Q: A tyrosine on one of the target's loops stands out at this site, with a ring that can meet greasy side chains and a hydroxyl that can hydrogen bond. It belongs to a cyclic nucleotide-binding domain-containing protein from Calditrichota.

The target sequence is MTVKEVLSKHPFFKEFNDSQLNRIAEGSSFIQFNAGQFIFKEGEDARQFYLILNGMVSLEVHVPNRGPVNIERIDAQDVLGWSWLYPPHRWHFDARAEEEITALNIDGKFLLKMIEEDHEIGFNVMRRIAMVMEHRLQSTRLKLMQVYDIYKEPVLERQKWQSLL

The starting design, a 68-residue minibinder, is MDLSEALDDAFLQIVENAKSVSELVEIAYRFNMKLYEIVKEALSGEKTEKEIARAVQREIKRVIRAVQ

This is the structural model for those sequences.
Amino acid sequence: MTVKEVLSKHPFFKEFNDSQLNRIAEGSSFIQFNAGQFIFKEGEDARQFYLILNGMVSLEVHVPNRGPVNIERIDAQDVLGWSWLYPPHRWHFDARAEEEITALNIDGKFLLKMIEEDHEIGFNVMRRIAMVMEHRLQSTRLKLMQVYDIYKEPVLERQKWQSLL
Amino acid sequence: MDLSEALDDAFLQIVENAKSVSELVEIAYRFNMKLYEIVKEALSGEKTEKEIARAVQREIKRVIRAVQ
Repeated sequence: MTVKEVLSKHPFFKEFNDSQLNRIAEGSSFIQFNAGQFIFKEGEDARQFYLILNGMVSLEVHVPNRGPVNIERIDAQDVLGWSWLYPPHRWHFDARAEEEITALNIDGKFLLKMIEEDHEIGFNVMRRIAMVMEHRLQSTRLKLMQVYDIYKEPVLERQKWQSLL
Repeated sequence: MDLSEALDDAFLQIVENAKSVSELVEIAYRFNMKLYEIVKEALSGEKTEKEIARAVQREIKRVIRAVQ
């Protein structure tokens, strides 16, 4: 399948028209990662937006005295990597291939420039990012609650928490 | 309102009050990154339960203020 055919079938781009997909395809290429390979590591320059086509990615943070801890899994039909959007354009997590990964790599600078220069593409891309970001925020909320339940608050502190609202 | 409800309300206020889709994405991105830093602190055991709860409260207040 061509890059454009893959883009047209990916959920992230479902509302994009043919002309827009052609433009995005210009900055896109296929890439593969072996099981166990790091796609990117925390602190590295964030230059890629990945569309996951096959496989499972583990998003991990390094926790002092614990080592790597999985915070989320990103599977096929999802996207990976947001830090190219905003300064300082550096990854906040390790992304590790749990199994062989097939993905499209969209160049981050290319995509940023396209968002700025083509207002229709820009709106469509940013709207899709917003929808995925809402899902990511809900995942982070759930992770916080899992960790927070381990460190449960006394009843008094819970009442104080409620009063802030 | 418990911590989960307070976070959900903050997410809703971002969506309802952001001035543009671009502002929404940036605020949500930065809020998410701050929350993950708090997750790391909680998992490390370096902070007390009260300190973690307070850190979450601070970020919620900042986000709500940013969209007003």

How do the two fit together?

A: Every structure and binding outcome here comes from computation, with nothing measured. The binder has three helices. Its second runs from that tyrosine, target Tyr86, past Met133 and Thr140 to Val147. Its first lies against target Arg141 and Met145, and its third reaches Tyr148. Each variant is built on the working design, the best so far, and compared with it.

Q: What does M1F do, at the binder's N-terminus?

A: It ranks about the same. Neither methionine nor phenylalanine keeps in contact with the target, so the ring has no apparent partner. The edit is not kept.

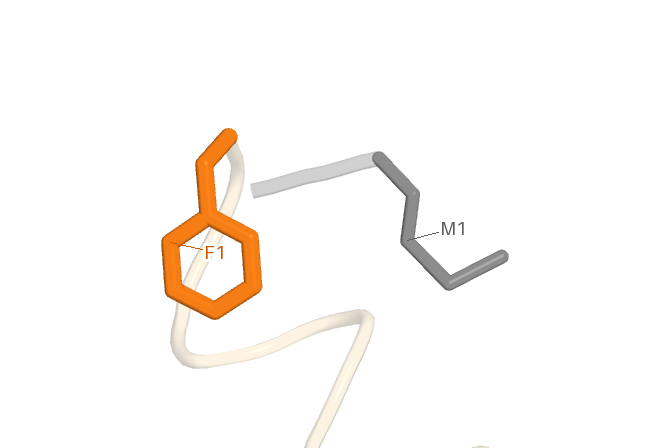
M1F, with the old binder laid onto the new pose and no target residue near enough to draw; close-ups show old side chains in gray, new ones in orange and target residues in blue. Dashes in these pictures mark polar contacts in a single prediction; some don't hold up in repeat predictions, and the text doesn't count them.

Q: And Y29L, in the second helix?

A: This variant is expected to be a much weaker binder. Binder Tyr29 nestles among target Trp82, Ser83, Tyr86 and Met133, hydrogen bonding to Ser83 and His92. Leucine retains the hydrophobic neighbors but forms neither bond, and binder Val25 and Glu26 lose interactions with Tyr86. The pocket seems to need a ring with a polar tip, so Tyr29 stays.

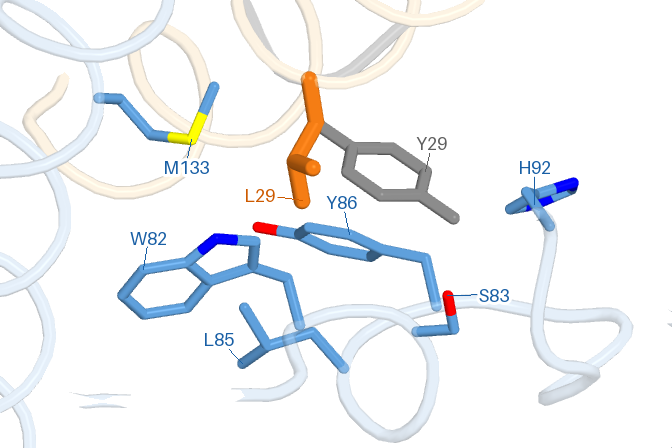
Y29L with target Trp82, Ser83, Tyr86, His92 and Met133.

Q: How does M1Q fare together with L35Y, in the second helix?

A: The pair ranks far worse and is dropped. Position 1 remains away from the target. Binder Leu35 rests on target Thr140, whereas tyrosine also reaches Leu137, Arg141 and Leu144. Meanwhile the binder's first helix loses contacts with target Met145 and Gln138. The bulky ring may displace that helix, though the two edits are not separated.

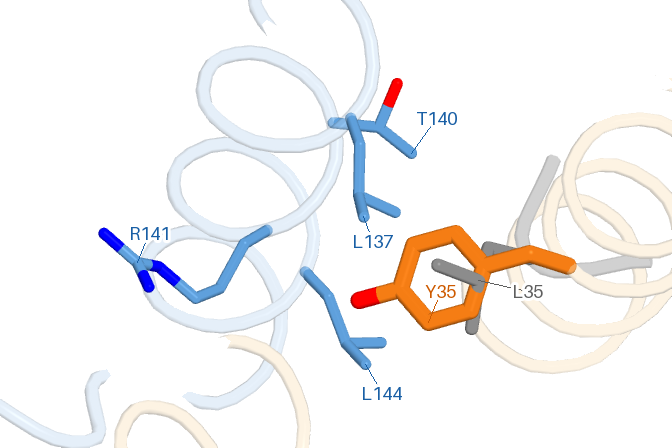
L35Y with target Leu137, Thr140, Arg141 and Leu144.

Q: What about V25M, earlier in that helix?

A: It is expected to reduce affinity sharply. Binder Val25 fits against target Tyr86, Met126, Ile129 and Ala130. Methionine trades Tyr86 for Met133, and binder Phe11 parts from target Gln138. Both side chains are hydrophobic, so shape is the likely issue, with compact, branched valine fitting better. Valine remains.

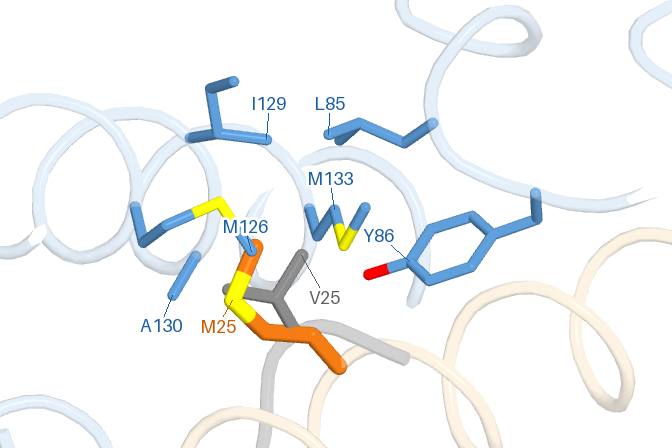
V25M with target Tyr86, Met126, Ile129, Ala130 and Met133.

Q: What happens with L35Q alone?

A: The variant is far inferior by the score and is discarded. Leucine's contact with target Thr140 has no counterpart to examine, because the variant cannot be placed reliably on the target. Taken with the tyrosine variant, this suggests a need for a medium-sized nonpolar side chain, perhaps partly to support the binder's own fold.

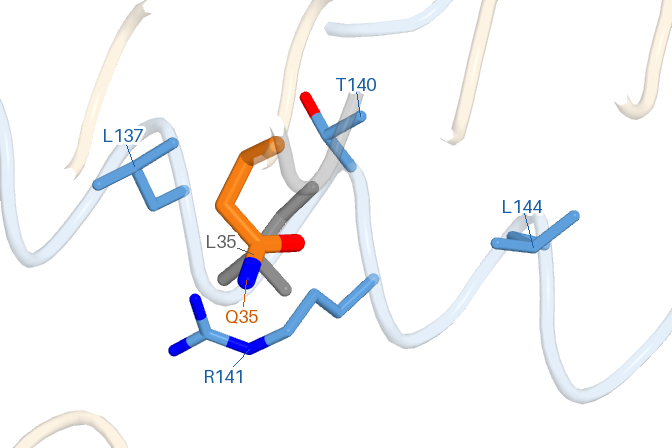
L35Q with target Leu137, Thr140, Arg141 and Leu144.

Q: And K50L, in the third helix?

A: Predicted affinity is essentially unchanged. Neither side chain engages the target consistently. Binder Asp2 gains a salt bridge to target Lys152, and binder Glu49 and Ala53 gain backbone hydrogen bonds with Tyr148, but these bring no net benefit. Lys50 stays.

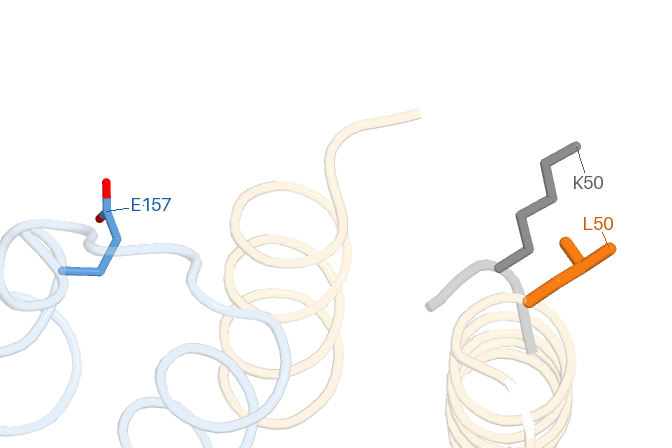
K50L with target Glu157.

Q: What comes of L3E, in the first helix?

A: It ranks much worse and is left behind. Binder Leu3 lies against target Met145 and Tyr148, while the glutamate variant has no trustworthy predicted placement. A charge is plausibly costly on that greasy patch, where it would shed water without finding a partner.

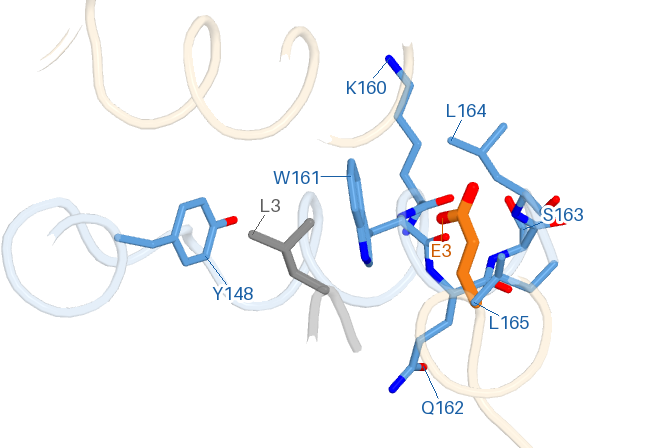
L3E laid onto the earlier design's pose, with target Tyr148 and Lys160 through Leu165.

Q: How about A42I, near the end of the second helix?

A: It is level by the score. Binder Ala42 touches target Val147 and makes a backbone hydrogen bond with Tyr151. Isoleucine lacks that bond but spreads across Val147, Tyr148 and Tyr151. There appears to be room for a larger side chain without any reward, and alanine is retained.

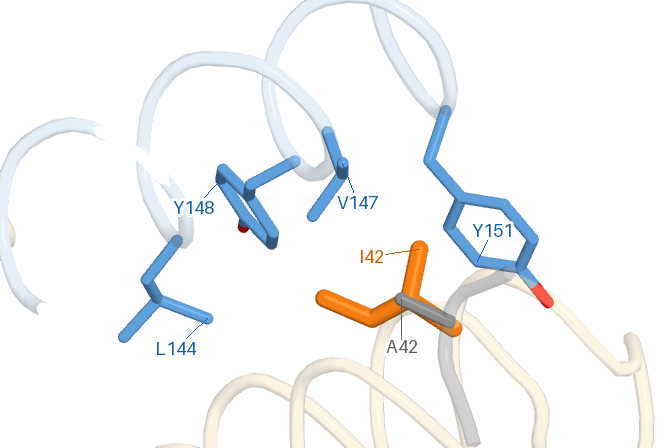
A42I with target Leu144, Val147, Tyr148 and Tyr151.

Q: What if N32S, in the second helix, is combined with K50E?

A: Together they are expected to reduce affinity, and neither is kept. Binder Asn32 contacts target Leu137 and hydrogen bonds to Thr140, while the shorter serine only grazes them. Binder Arg30 also loses its bond to the backbone of target Pro87. Position 50 stays out of contact, so serine's limited reach is a plausible cause, but the charge reversal could contribute.

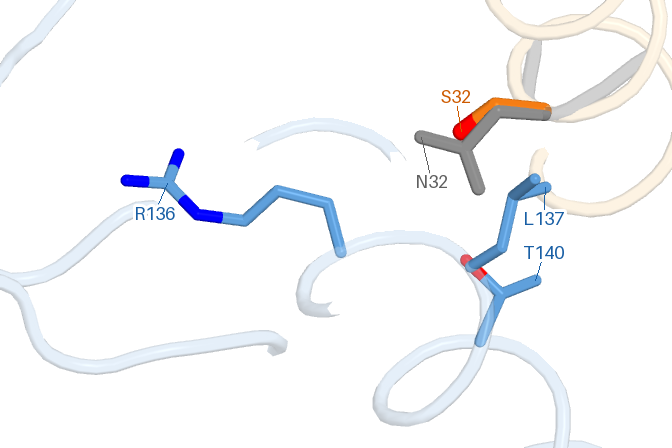
N32S with target Arg136, Leu137 and Thr140.

Q: And L3Y with R30M, in the first and second helices?

A: That variant is inferior by the score. Tyrosine merely brushes target Leu144 and Tyr148, giving up leucine's fit against Met145 and Tyr148. Methionine leans on target Tyr86 but cannot replace arginine's hydrogen bond to the Pro87 backbone. Either loss could matter, and both original residues stay.

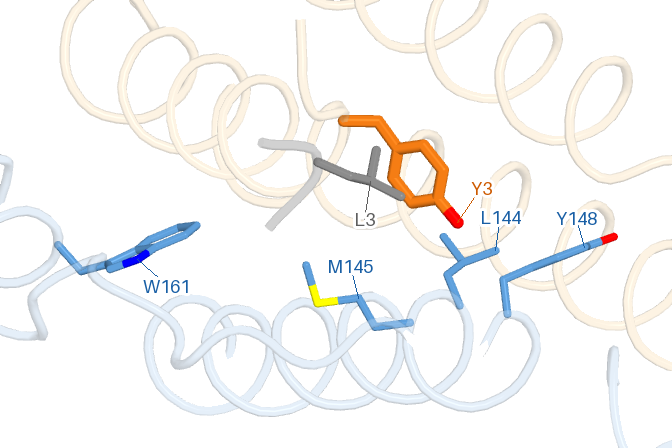
L3Y with target Leu144, Met145, Tyr148 and Trp161.

Q: What does L12E do, in the first helix?

A: It is expected to enhance affinity, and it enters the working design. Neither leucine nor glutamate has a lasting contact with the target, so the contacts do not explain the gain. If this position faces water, a charged side chain may simply suit it better than a greasy one.

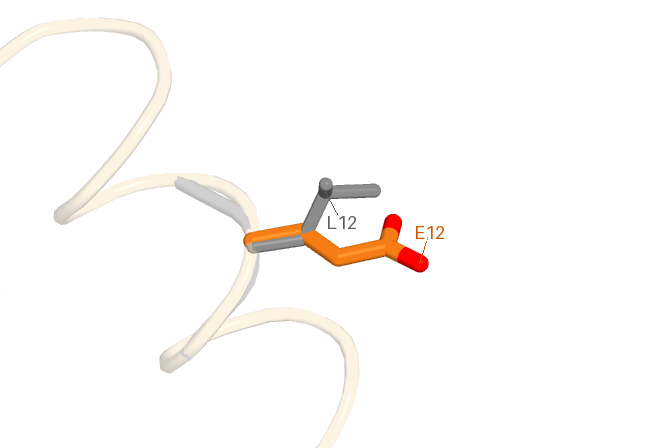
L12E, with no target residue near enough to draw.

Q: And I14V, further along that helix?

A: It ranks worse than the working design, so Ile14 stays. Neither residue holds a direct contact with the target here. However, binder Phe11 shifts from target Gln138 and Arg141 toward Glu134, and binder Leu24 leaves Ala130. Removing a methylene may alter how the binder's helices sit together.

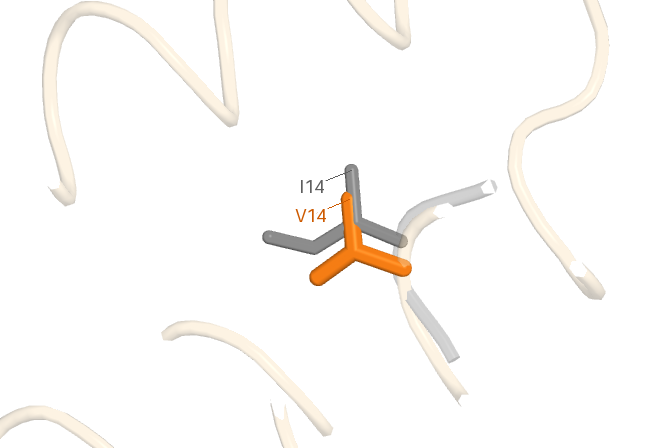
I14V, with no target residue near enough to draw.

Q: How does F11L compare, on the same helix?

A: It is expected to bind about as strongly. Binder Phe11 covers target Leu137, Gln138 and Arg141. Leucine keeps the first two and swaps Arg141 for Trp161, adding a backbone hydrogen bond there, while binder Asp8 pairs with target Lys160. The ring seems replaceable by another hydrophobic group, but the edit is not adopted.

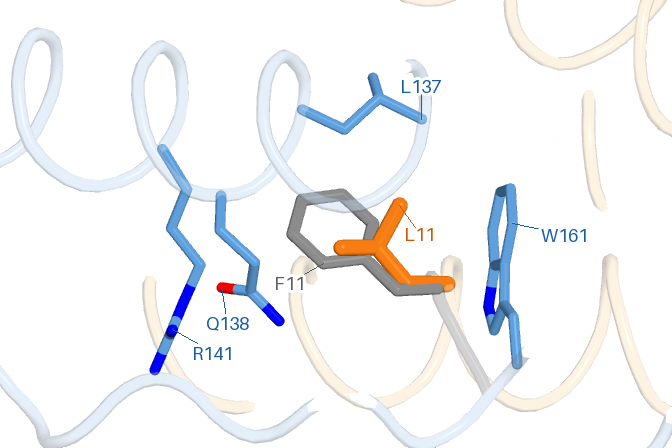
F11L with target Leu137, Gln138, Arg141 and Trp161.

Q: What about E26D with A42V, both in the second helix?

A: The combination is expected to be a far weaker binder and is dropped. Aspartate preserves glutamate's contact and backbone hydrogen bond with target Tyr86, and valine touches target Val147 as alanine does. The contacts therefore offer no explanation. Both new residues favor helices less than the old ones, which might matter, but neither can be singled out.

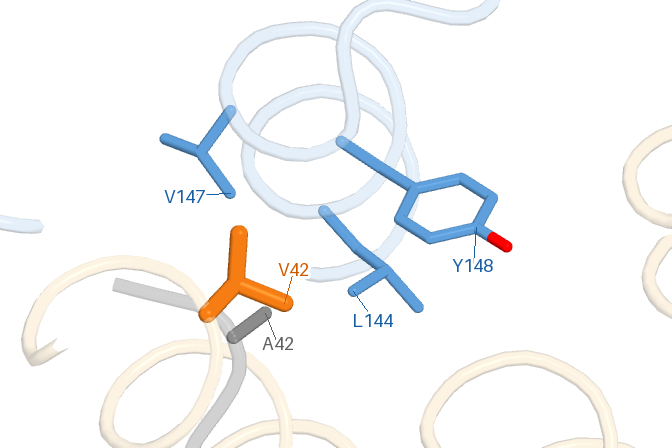
A42V with target Leu144, Val147 and Tyr148.

Q: And K40R, also in the second helix?

A: It is superior by the score and joins L12E in the working design. Binder Lys40 bridges to target Glu42 in the starting model, but with L12E present it only skims His62 and Val63. Arginine forms that salt bridge, rests against Val61 and hydrogen bonds to the His62 backbone. Its longer reach and broad charged tip probably let it serve both polar partners at once.

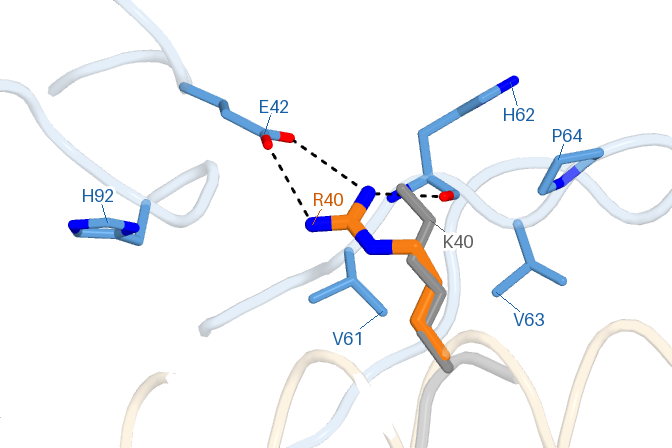
K40R with target Glu42, Val61, His62 and Val63.

Q: What does R40Q do at that same position?

A: It is expected to reduce affinity, so arginine is kept. Glutamine retains the contact with target Val61 and the bond to the His62 backbone, but being neutral, it loses the salt bridge to Glu42. Together with the lysine result, this suggests that the site rewards a positive charge that is well placed.

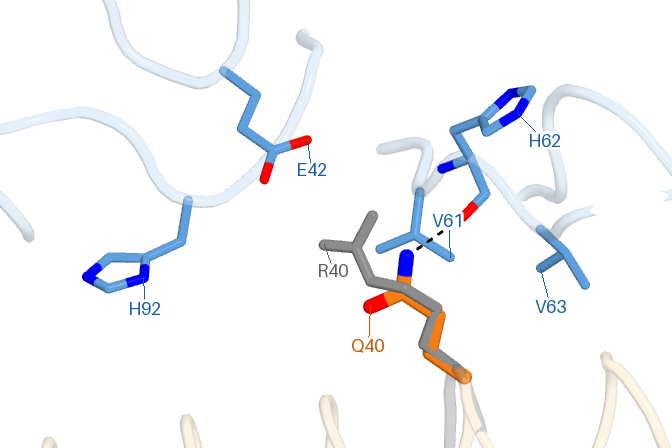
R40Q with target Glu42, Val61 and His62.

Q: How does V15P, in the first helix, fare with N32Q?

A: The pair ranks better, and both edits are carried forward. Binder Val15 touches target Trp161 and Leu164, whereas proline touches Lys160 and Trp161. Glutamine keeps asparagine's interactions with target Leu137 and Thr140 and adds a hydrogen bond to the Leu137 backbone. The first helix also resettles, with binder Leu3 moving from target Met145 to Leu144 and Ile150, and Ser4 releasing Arg141. Glutamine's extra length may help, as may proline reshaping that helix, but the credit cannot be divided.

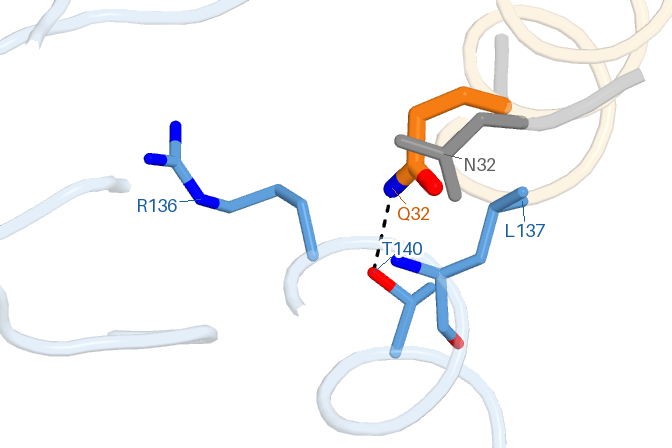
N32Q with target Arg136, Leu137 and Thr140.

Q: And E37R, in the second helix?

A: Its rank is about unchanged. Binder Glu37 sits near target Glu42, a like charge. Arginine removes that pairing but finds no stable partner, while binder Tyr36 gains contact with target Val61. Any repulsion is apparently minor, and the edit is not kept.

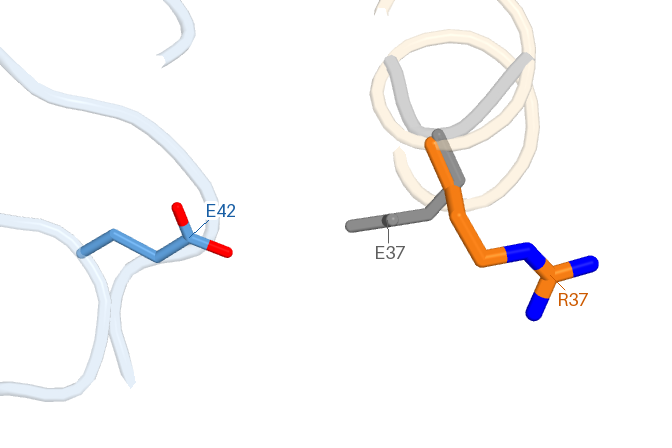
E37R with target Glu42.

Q: Which design is best overall?

A: The one carrying L12E, V15P, N32Q and K40R. It ranks far better than the start, and its interface is predicted with confidence.

Its sequence is MDLSEALDDAFEQIPENAKSVSELVEIAYRFQMKLYEIVREALSGEKTEKEIARAVQREIKRVIRAVQ

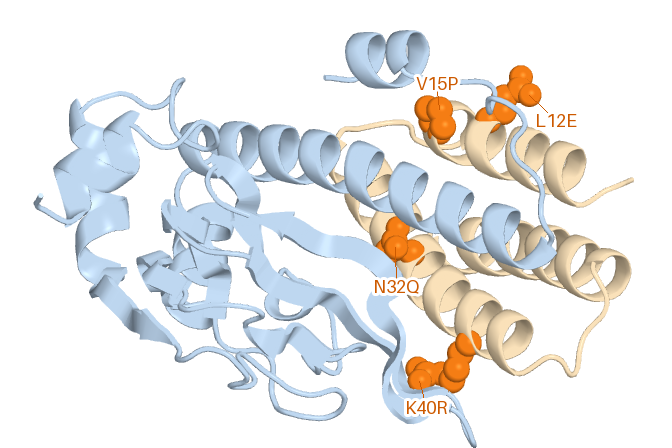
The final complex, with the target in pale blue, the binder in pale orange and side chains that differ from the start as orange spheres.

Q: What does this target want from a binder?

A: The predictions favor a closely fitted second helix. That means compact valine at binder position 25 against target Tyr86 and Met126, tyrosine at 29 for the Trp82 and Ser83 pocket, and leucine at 35 over Thr140. Arginine at 40 suits target Glu42 and the His62 backbone. An amide at 32 that reaches Leu137 and Thr140 also looks useful, with glutamine favored alongside Pro15.

On the binder's first helix, they favor leucine at 3 near target Tyr148, a hydrophobic side chain at 11, isoleucine at 14 and glutamate at 12, away from the interface.

They argue against a negative charge at 3, a longer side chain at 25, losing the tyrosine at 29, glutamine at 35 and a neutral side chain at 40. More tentatively, they disfavor tyrosine at 3 or 35, serine at 32, and Asp26 combined with Val42. Extra contacts alone are not expected to strengthen binding, since the shape and polarity of each side chain appear to matter more.